Editing a nanobody against an ASCH domain-containing protein

The target, an ASCH domain-containing protein from the Parcubacteria group, is represented by this sequence: MNTHTLHLNSSPFNKILDGLKTIESRLNDEKRRGFSVGDQLIFINRENGAEIQSTIIALHHFPSFTNLFFNLPNEKFGGESFEVLLQEINQFYSSEDEKCWGVVGIEFKINSHSI

The starting binder is a nanobody (VHH) of 116 residues: QVQLVESGGGLVRTGGSLRLSCAASGSIYSKLRIKWYRQAPGLQREWIATISVTGRVEYASSVEGRFTGSRENEETVYLYLNNLEPEDTAVYYCEVIDLTEQEFYWGQGTQVTVSS

Computed backbone of the complex, before any changes:
Amino acid sequence: MNTHTLHLNSSPFNKILDGLKTIESRLNDEKRRGFSVGDQLIFINRENGAEIQSTIIALHHFPSFTNLFFNLPNEKFGGESFEVLLQEINQFYSSEDEKCWGVVGIEFKINSHSI
Amino acid sequence: QVQLVESGGGLVRTGGSLRLSCAASGSIYSKLRIKWYRQAPGLQREWIATISVTGRVEYASSVEGRFTGSRENEETVYLYLNNLEPEDTAVYYCEVIDLTEQEFYWGQGTQVTVSS
């Protein structure tokens, strides 16, 4: 069991906190290739340092974000439509990036909170 | 926190040359794509070049053949501005796209002034 961290801006972070977002989509780069089901995934709010502890419950590999968003429930990405999800992700990644690395949907479950 | 530093602007005569640089400190695993934009007074920001993580460069037609982008390393790129004309006067910005962290950063810009 390994522990990984991902930094997020407040908007996607709050969507996770609110339960609207249970899949994070990323390029399947070297960092993501080290992820395994059962690993701990800590989300860190880039703006204020707040943390959410979660467990990776599935890793969904696809050749492109189009395939990923077509094959997974779009509401799990934070409630945006297919078209908006593609538009948002294409601000970061090109077709060339997707061809080089592929993409991954990281499905997680927030751990029981302890204060 | 990514630190982003643009430099290399200045005053140059028509026909002159400048080298702009964009240096962005990310994580050691970061894959960075860098875009150059410029904004002249009273005009909208204009995309001028994209330097991919592999070093491939695309150019806006307005600068193709005169400007050359290159990647020094994972964190640093250059934009060589040749045969400068007064209409090239603008603030030049780099935008860094961190593919690994899925994040954008903008610099504060570097002024390029081309005198006749």
């Amino acid at each position: 069991m390994n522990t990984h961290t991902l930094h997020l801006n407040s908007s996607p972070f709050n969507k996770i906190l609110d339960g609207l977002k249970t899949i994070e989509s990323r390029l399947n780069d070297e960092k993501r290739r080290g992820f395994s089901v059962g690993d701990q995934l800590i989300f860190i709010n880039r703006e204020n340092g707040a943390e959410i502890q979660s467990t990776i419950i599935a890793l969904h590999h696809f050749p492109s974000f189009t395939n990923l968003f077509f094959n997974l429930p779009n509401e799990k990405f934070g409630g945006e439509s297919f078209e908006v999800l593609l538009q948002e992700i294409n601000q970061f990644y090109s077709s060339e990036d997707e061809k080089c690395w592929g993409v991954v949907g990281i499905e997680f479950k927030i751990n029981s909170h302890s204060i | 926190q990514v630190q982003l530093v643009e430099s290399g602007g200045g005053l140059v005569r028509t026909g002159g040359s400048l080298r702009l640089s964009c240096a962005a400190s990310g994580s050691i695993y970061s894959k960075l794509r860098i875009k150059w934009y410029r904004q002249a007074p009273g005009l909208q920001r204009e995309w001028i070049a994209t330097i991919s993580v592999t070093g491939r460069v695309e150019y806006a037609s307005s600068v193709e053949g005169r400007f050359t982008g290159s990647r020094e390393n994972e964190e640093t790129v250059y934009l060589y501005l040749n045969n400068l004309e007064p209409e090239d006067t603008a603030v030049y910005y780099c935008e860094v796209i961190d593919l690994t962290e899925q994040e954008f950063y903008w610099g504060q810009g570097t002024q390029v002034t081309v005198s006749s």

The site combines helical target residues (Lys31, Arg32, Gln91, Phe92, Glu96, Asp97, Trp101) with strand residues (Ser25, Arg26, Leu27) and loop residues (Asp29, Arg46, Tyr93). The binder's CDR3 initially lies across the hydrophobic Leu27, Phe92 and Tyr93 and reaches the basic Lys31 and Arg46, while CDR1 and CDR2 meet Glu96, Asp97 and Trp101. Numbering is sequential along each chain and follows no antibody scheme.

Every structure and binding effect described here is predicted by computation, not measured. All edits are in the binder, and each candidate is compared with the parent sequence, the best design up to that point.

1. When p.Arg56Asn is introduced into the parent sequence, predicted binding is essentially unchanged. This CDR2 position trades a salt bridge with target Glu96 for a hydrogen bond to the same residue. A neutral polar partner apparently serves about as well as arginine, and the parent is retained.

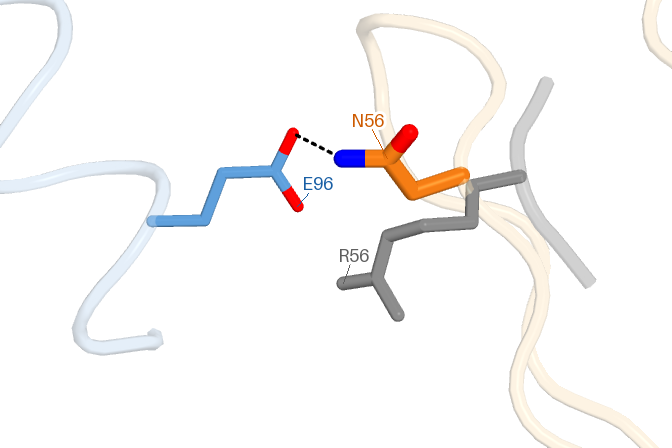
The p.Arg56Asn edit beside target Glu96, with the old side chain in gray, the new one in orange and target residues in blue. Dashes in these pictures mark polar contacts in a single prediction; only those that persist from model to model count as bonds in the text.

2. With p.Arg33Tyr and p.Glu103Arg, the binder is predicted to bind far less tightly. In the parent, CDR1 Arg33 hydrogen-bonds to the backbone of target Phe92 and pairs with Asp97, while CDR3 Glu103 pairs with target Arg46. The candidate cannot be placed reliably. Losing the charge facing Asp97 and reversing the one facing Arg46 are both plausible causes, and neither edit is kept.

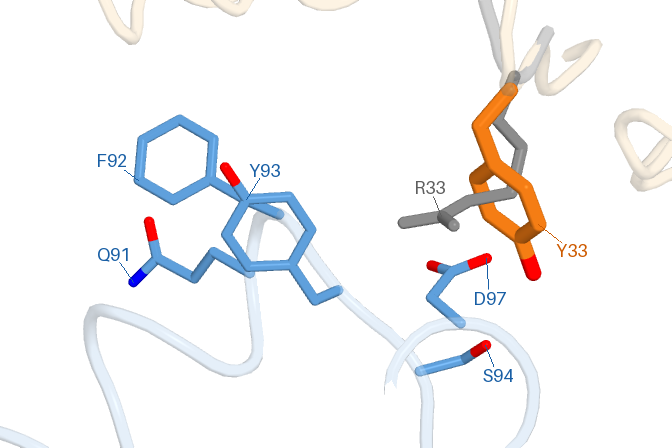
The p.Arg33Tyr edit laid onto the earlier design's pose, with target Phe92, Tyr93 and Asp97.

3. What p.Glu101Phe does is sharply reduce predicted binding. Glu101 in CDR3 forms a salt bridge with target Lys31, which an uncharged ring cannot reproduce. No dependable complex emerges, suggesting that this basic patch needs an acidic partner, and the edit is discarded.

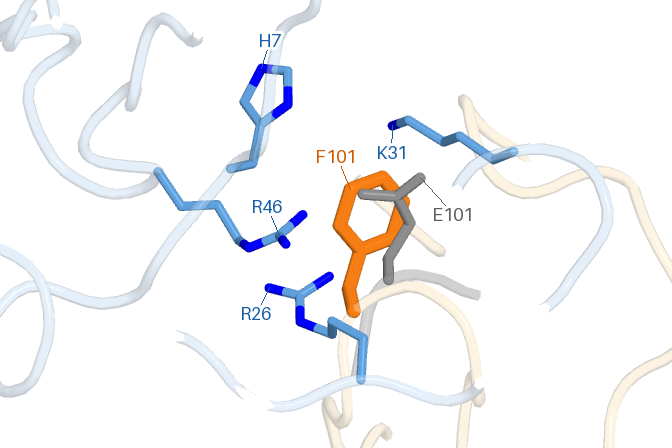
The p.Glu101Phe edit laid onto the earlier design's pose, with target His7, Arg26, Lys31 and Arg46.

4. Relative to the parent sequence, p.Arg33Met makes the modelled interaction much weaker. Methionine is long and flexible like arginine, but can neither pair with target Asp97 nor donate a hydrogen bond to the Phe92 backbone. The binding mode becomes uncertain, so length alone seems insufficient, and Arg33 stays.

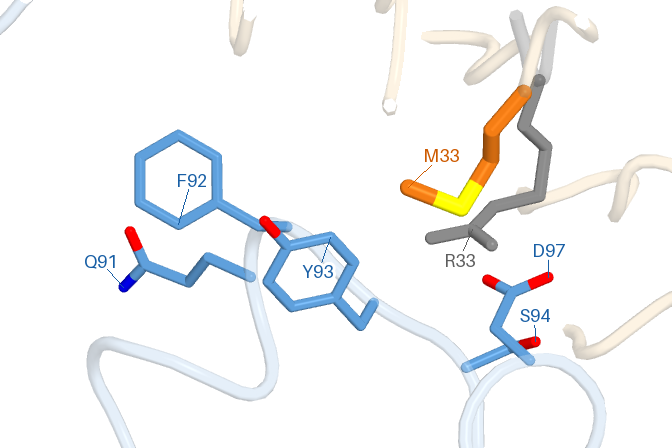
The p.Arg33Met edit near target Phe92, Ser94 and Asp97.

5. Introduced into the binder, p.Ile97Val gives a predicted affinity that is conserved. Both branched side chains rest against target Phe92 from CDR3, so the extra carbon of isoleucine seems to matter little. The parent keeps Ile97.

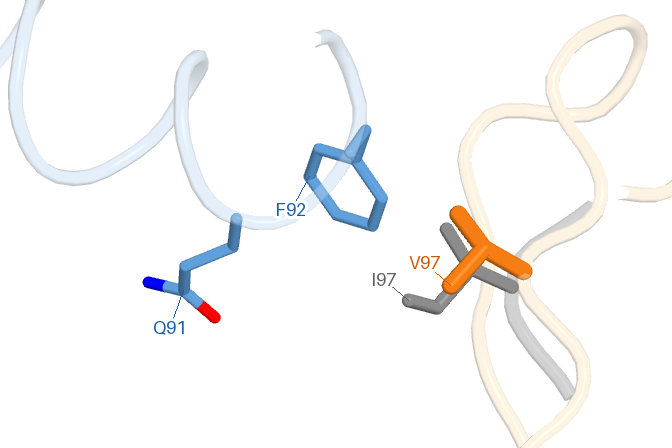
The p.Ile97Val edit beside target Gln91 and Phe92.

6. When p.Ser52His is introduced, predicted binding is improved. Ser52 in CDR2 has no persistent contact with the target, whereas histidine lies against target Glu96, as binder Thr54 now does too. The larger side chain probably fills unused space, outweighing a lost hydrogen bond between binder Gln102 and the backbone of target Ser25. This candidate becomes the parent sequence.

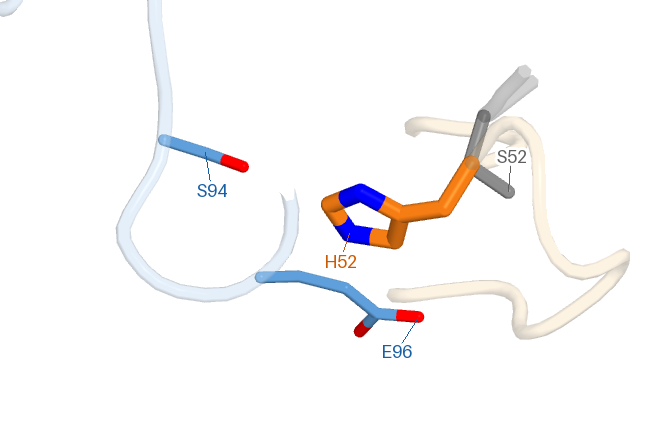
The p.Ser52His edit beside target Ser94 and Glu96.

7. With p.Glu101Lys, the binder appears in the prediction to bind far less tightly. The parent's glutamate pairs with target Lys31, and its backbone hydrogen-bonds to Arg46. The candidate has no trustworthy placement, and lysine would bring a positive charge to an already basic surface. As with phenylalanine, loss of the acid is the likely problem, and Glu101 stays.

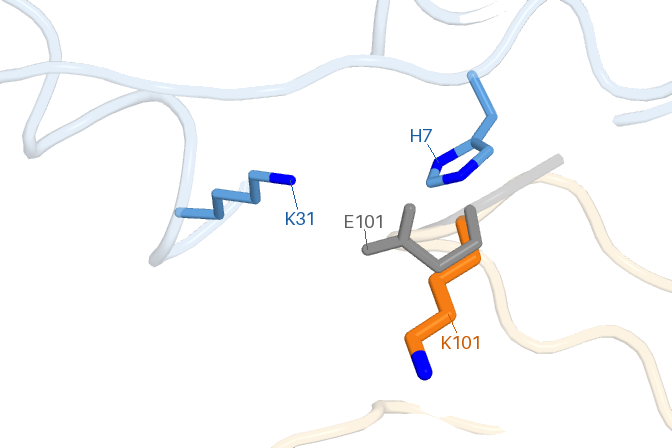
The p.Glu101Lys edit near target His7 and Lys31.

8. What p.Arg56Lys and p.Thr100Ser do together is boost predicted binding. Lys56 preserves the salt bridge and close contact with target Glu96. In CDR3, Ser100 keeps threonine's hydrogen bonds to target Asp29 and, through its backbone, Arg32, but no longer leans on Lys31. Binder Leu99 gains contact with target Trp101, while Gln102 loses a backbone hydrogen bond to target Arg46. The loop may settle better, although neither edit can be credited alone. Both enter the parent sequence.

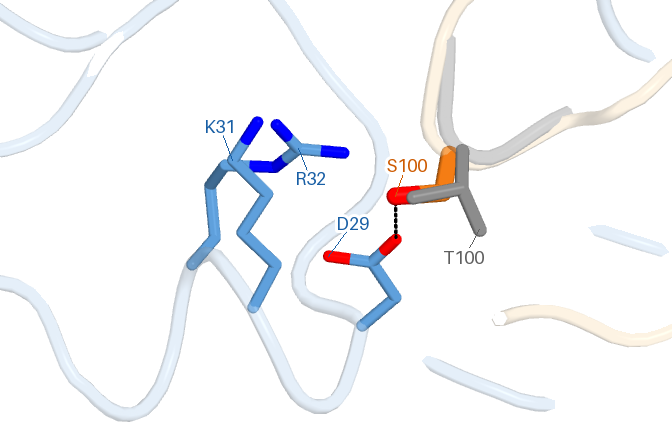
The p.Thr100Ser edit with target Asp29, Lys31 and Arg32.

9. Relative to the parent sequence, p.Arg33Lys makes the predicted interaction weaker. Lysine retains the bonds to target Asp97 and the Phe92 backbone, and binder Phe104 gains contact with target Gln91. However, binder Lys31, Thr54 and Ile97 lose their contacts with target Trp101, Glu96 and Phe92, respectively. The charge seems to preserve the binding mode while the surrounding fit loosens. The edit is not adopted here.

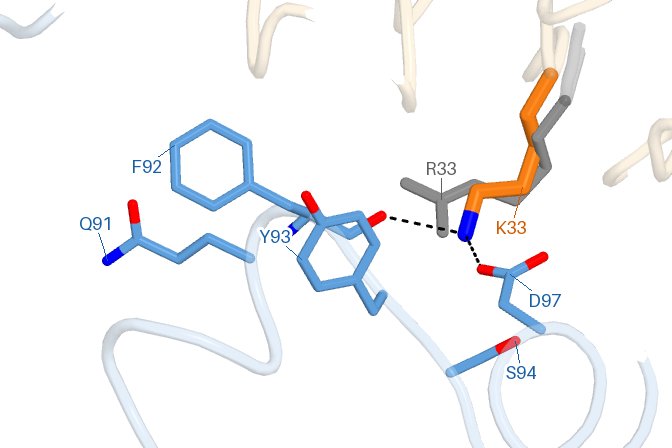
The p.Arg33Lys edit with target Phe92, Ser94 and Asp97.

10. Introduced into the binder, p.Leu99Arg gives a predicted affinity that is severely compromised. Leu99 in CDR3 nestles among target Leu27, Tyr93, Asp97 and Trp101, with a backbone hydrogen bond to Tyr93. The arginine candidate cannot be positioned with confidence, probably because this largely hydrophobic pocket does not accommodate a long, charged group. Leu99 is retained.

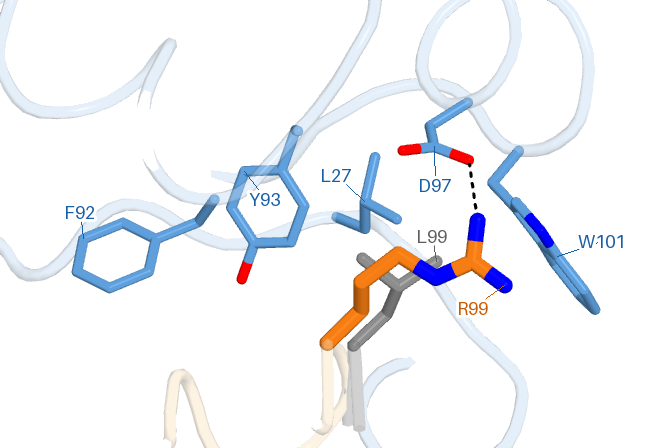
The p.Leu99Arg edit among target Leu27, Tyr93, Asp97 and Trp101.

11. When p.Lys31Met and p.Lys56Arg are introduced, predicted binding is weakened. Binder Lys31 in CDR1 touches target Trp101, whereas Met31 here finds no lasting partner, and Arg56 keeps the Glu96 salt bridge without the close packing. Binder Leu32 and Glu101 gain contacts with target Trp101 and His7, respectively, but Leu99 loses target Asp97 and Ser100 its bond to Asp29. The cost cannot be assigned to either edit, and the parent stands.

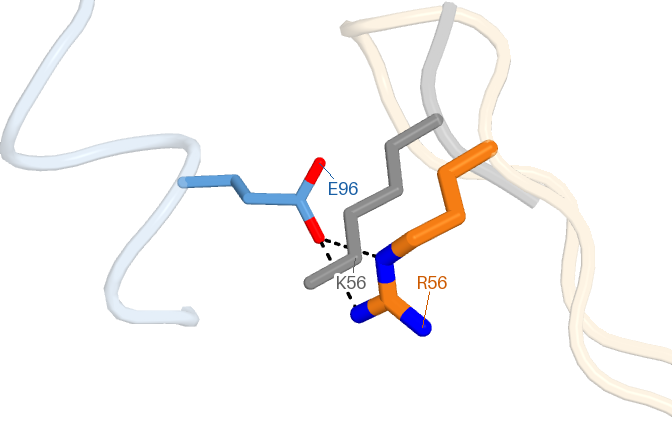
The p.Lys56Arg edit beside target Glu96.

12. With p.Lys56Arg and p.Phe104Ile, the binder is expected to bind less tightly. Arg56 engages target Glu96 as lysine does, and Ile104 in CDR3 meets target Phe92 as phenylalanine does, so the contacts do not explain the decline. This candidate shares Arg56 with the previous one, which casts suspicion on that edit without isolating it. The pair is set aside.

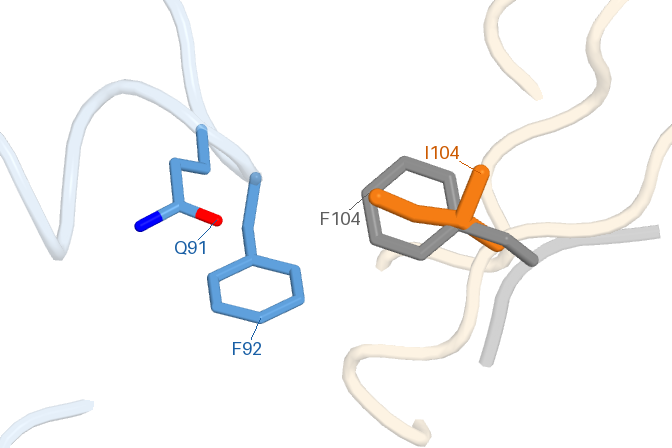
The p.Phe104Ile edit beside target Gln91 and Phe92.

13. What p.Arg33Ile and p.Leu99Ile do is greatly reduce predicted binding, leaving the complex poorly defined. Ile33 cannot make arginine's bonds to target Asp97 and the Phe92 backbone, and Ile99 changes the shape presented to the pocket by target Leu27 and Tyr93. Given candidate 4, the first edit could suffice, so tolerance for Ile99 remains unknown. Neither is kept.

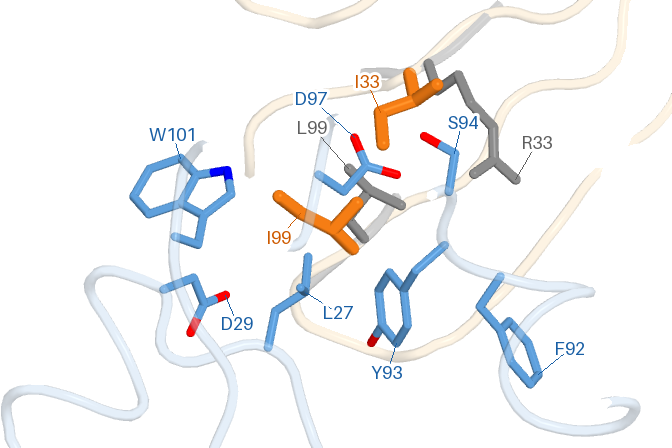
The p.Arg33Ile and p.Leu99Ile edits with target Leu27, Phe92, Tyr93, Asp97 and Trp101.

14. Relative to the parent sequence, p.Arg33Lys with p.Leu99Asp makes the computed interaction far weaker. No credible binding mode is found, whereas Lys33 alone retains one, which implicates Asp99 in the additional loss. Aspartate would give up leucine's hydrophobic contacts and place a negative charge near target Asp97. The parent is unchanged.

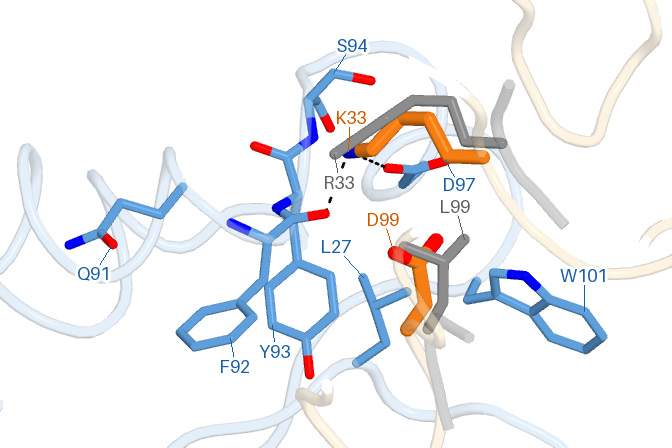
The p.Arg33Lys and p.Leu99Asp edits with target Leu27, Phe92, Tyr93, Asp97 and Trp101.

15. Introduced together, p.Arg33Gly and p.His52Ile give a predicted affinity that is badly compromised. Glycine removes the side chain serving target Asp97 and Phe92. Isoleucine replaces a histidine that, in this parent, touches target Glu96 and hydrogen-bonds to Ser94. The candidate's position on the target is unresolved, as with every uncharged residue tried at position 33, so little can be inferred about Ile52. Both edits are dropped.

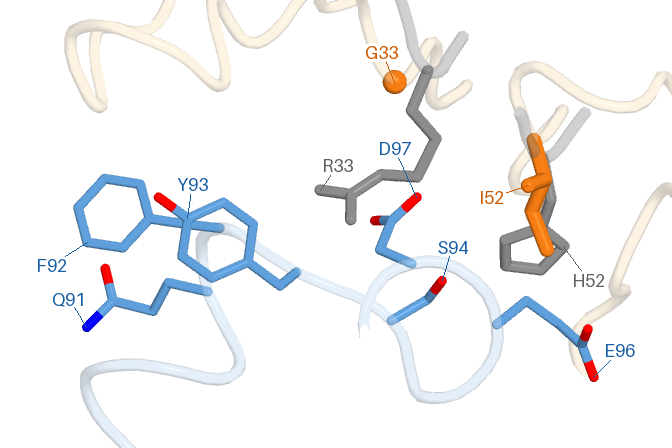
The p.Arg33Gly and p.His52Ile edits with target Phe92, Ser94, Glu96 and Asp97.

16. When p.Arg33Lys and p.Gln102Arg are introduced, predicted binding is weakened. In CDR3, Arg102 keeps glutamine's contacts with target Arg26, Phe92 and Tyr93 and adds a salt bridge to Glu24 and hydrogen bonds with Ser25 and Arg46, but brings like charge close to Arg26. Lys33 pairs with target Asp97 without bonding to Phe92, and binder Lys31 leaves target Trp101. Because Lys33 is unfavorable alone, the effect of Arg102 is unclear, and the parent stands.

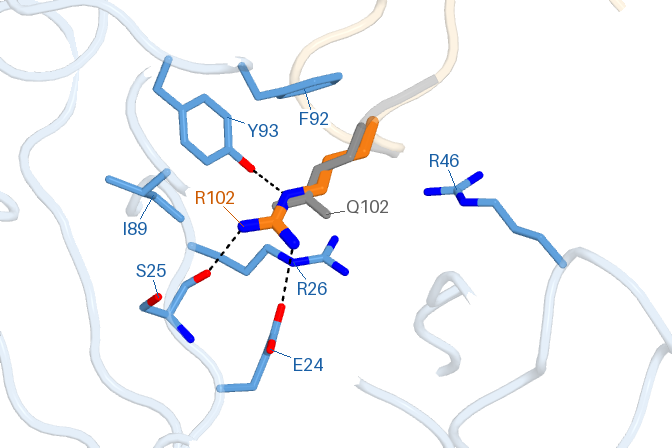
The p.Gln102Arg edit with target Glu24, Ser25, Arg26, Phe92 and Tyr93.

17. With p.Lys31Met and p.Arg33Lys, the binder appears in the model to bind more tightly. Met31 takes over the contact with target Trp101, and Lys33 keeps the bonds to Asp97 and Phe92. Binder Tyr29 and Phe104 gain contacts with target Lys31 and Gln91, respectively, while Thr54 and Ile97 lose target Glu96 and Phe92. The only difference from candidate 9 is Met31, which therefore helps alongside Lys33, perhaps by holding a nonpolar side chain against the tryptophan ring. Candidate 11 shows that this contact depends on context. Both edits join the parent sequence.

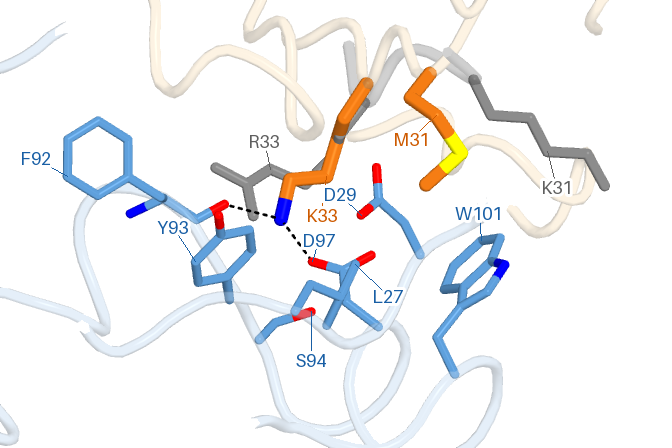
The p.Lys31Met and p.Arg33Lys edits with target Leu27, Phe92, Asp97 and Trp101.

18. What p.His52Tyr does is leave predicted binding about as it was. Tyrosine lies against target Glu96 as histidine does, and a new hydrogen bond from binder Lys33 to target Ser94 brings no evident benefit. Either ring seems to fill the space, and His52 stays.

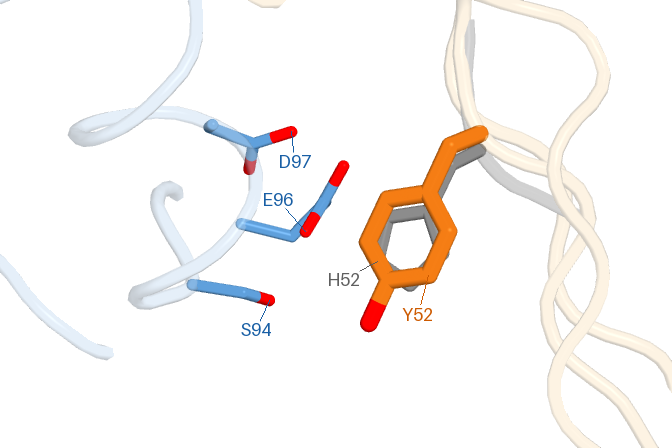
The p.His52Tyr edit with target Ser94, Glu96 and Asp97.

19. Relative to the parent sequence, p.Phe104Ile makes the predicted interaction stronger. Ile104 gives up phenylalanine's contact with target Gln91 but stays against Phe92, which binder Ile97 now touches again. The smaller side chain may let both isoleucines settle around that ring. The result adds to the suspicion of Arg56 in candidate 12, although the backgrounds differ. The edit is adopted.

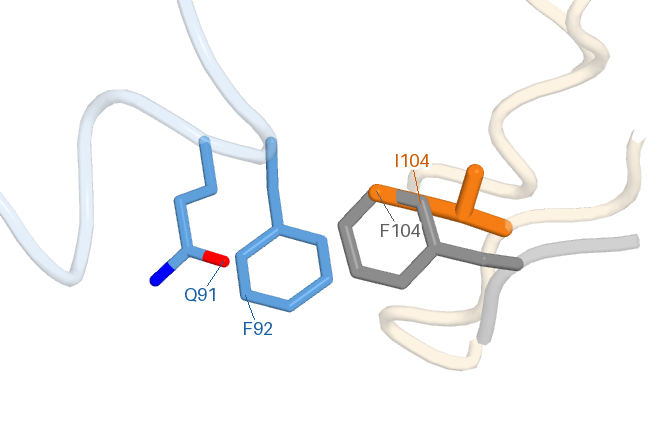
The p.Phe104Ile edit with target Gln91 and Phe92.

Candidate 19 is the best design overall, carrying p.Lys31Met, p.Arg33Lys, p.Ser52His, p.Arg56Lys, p.Thr100Ser and p.Phe104Ile. It is predicted to bind far better than the starting nanobody, and its interface is modelled with confidence. Its sequence is: QVQLVESGGGLVRTGGSLRLSCAASGSIYSMLKIKWYRQAPGLQREWIATIHVTGKVEYASSVEGRFTGSRENEETVYLYLNNLEPEDTAVYYCEVIDLSEQEIYWGQGTQVTVSS

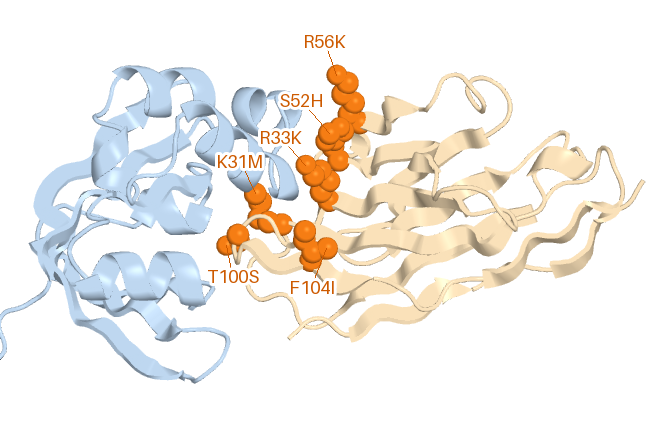
The whole final complex, with the target in pale blue, the binder in pale orange and side chains that differ from the start as orange spheres.

For this target, the predictions favor a binder anchored at positions 33, 99 and 101. Position 33 needs a positive hydrogen-bond donor for target Asp97 and the Phe92 backbone, with lysine surpassing arginine only when accompanied by Met31 against target Trp101. Position 99 favors leucine in the pocket beside target Leu27 and Tyr93, and position 101 an acid facing target Lys31.

Around these anchors, the predictions favor histidine or tyrosine at binder position 52 and, more tentatively, lysine at 56, both against target Glu96. Branched hydrophobic residues at 97 and 104 suit target Phe92, and a small hydroxyl side chain at 100 serves target Asp29. Binder Gln102 and Glu103 remain in contact with target Tyr93 and Arg46, respectively, although neither is tested alone. The changes to avoid are an uncharged residue at 33, a charge of either sign at 99, and loss of the acid at 101.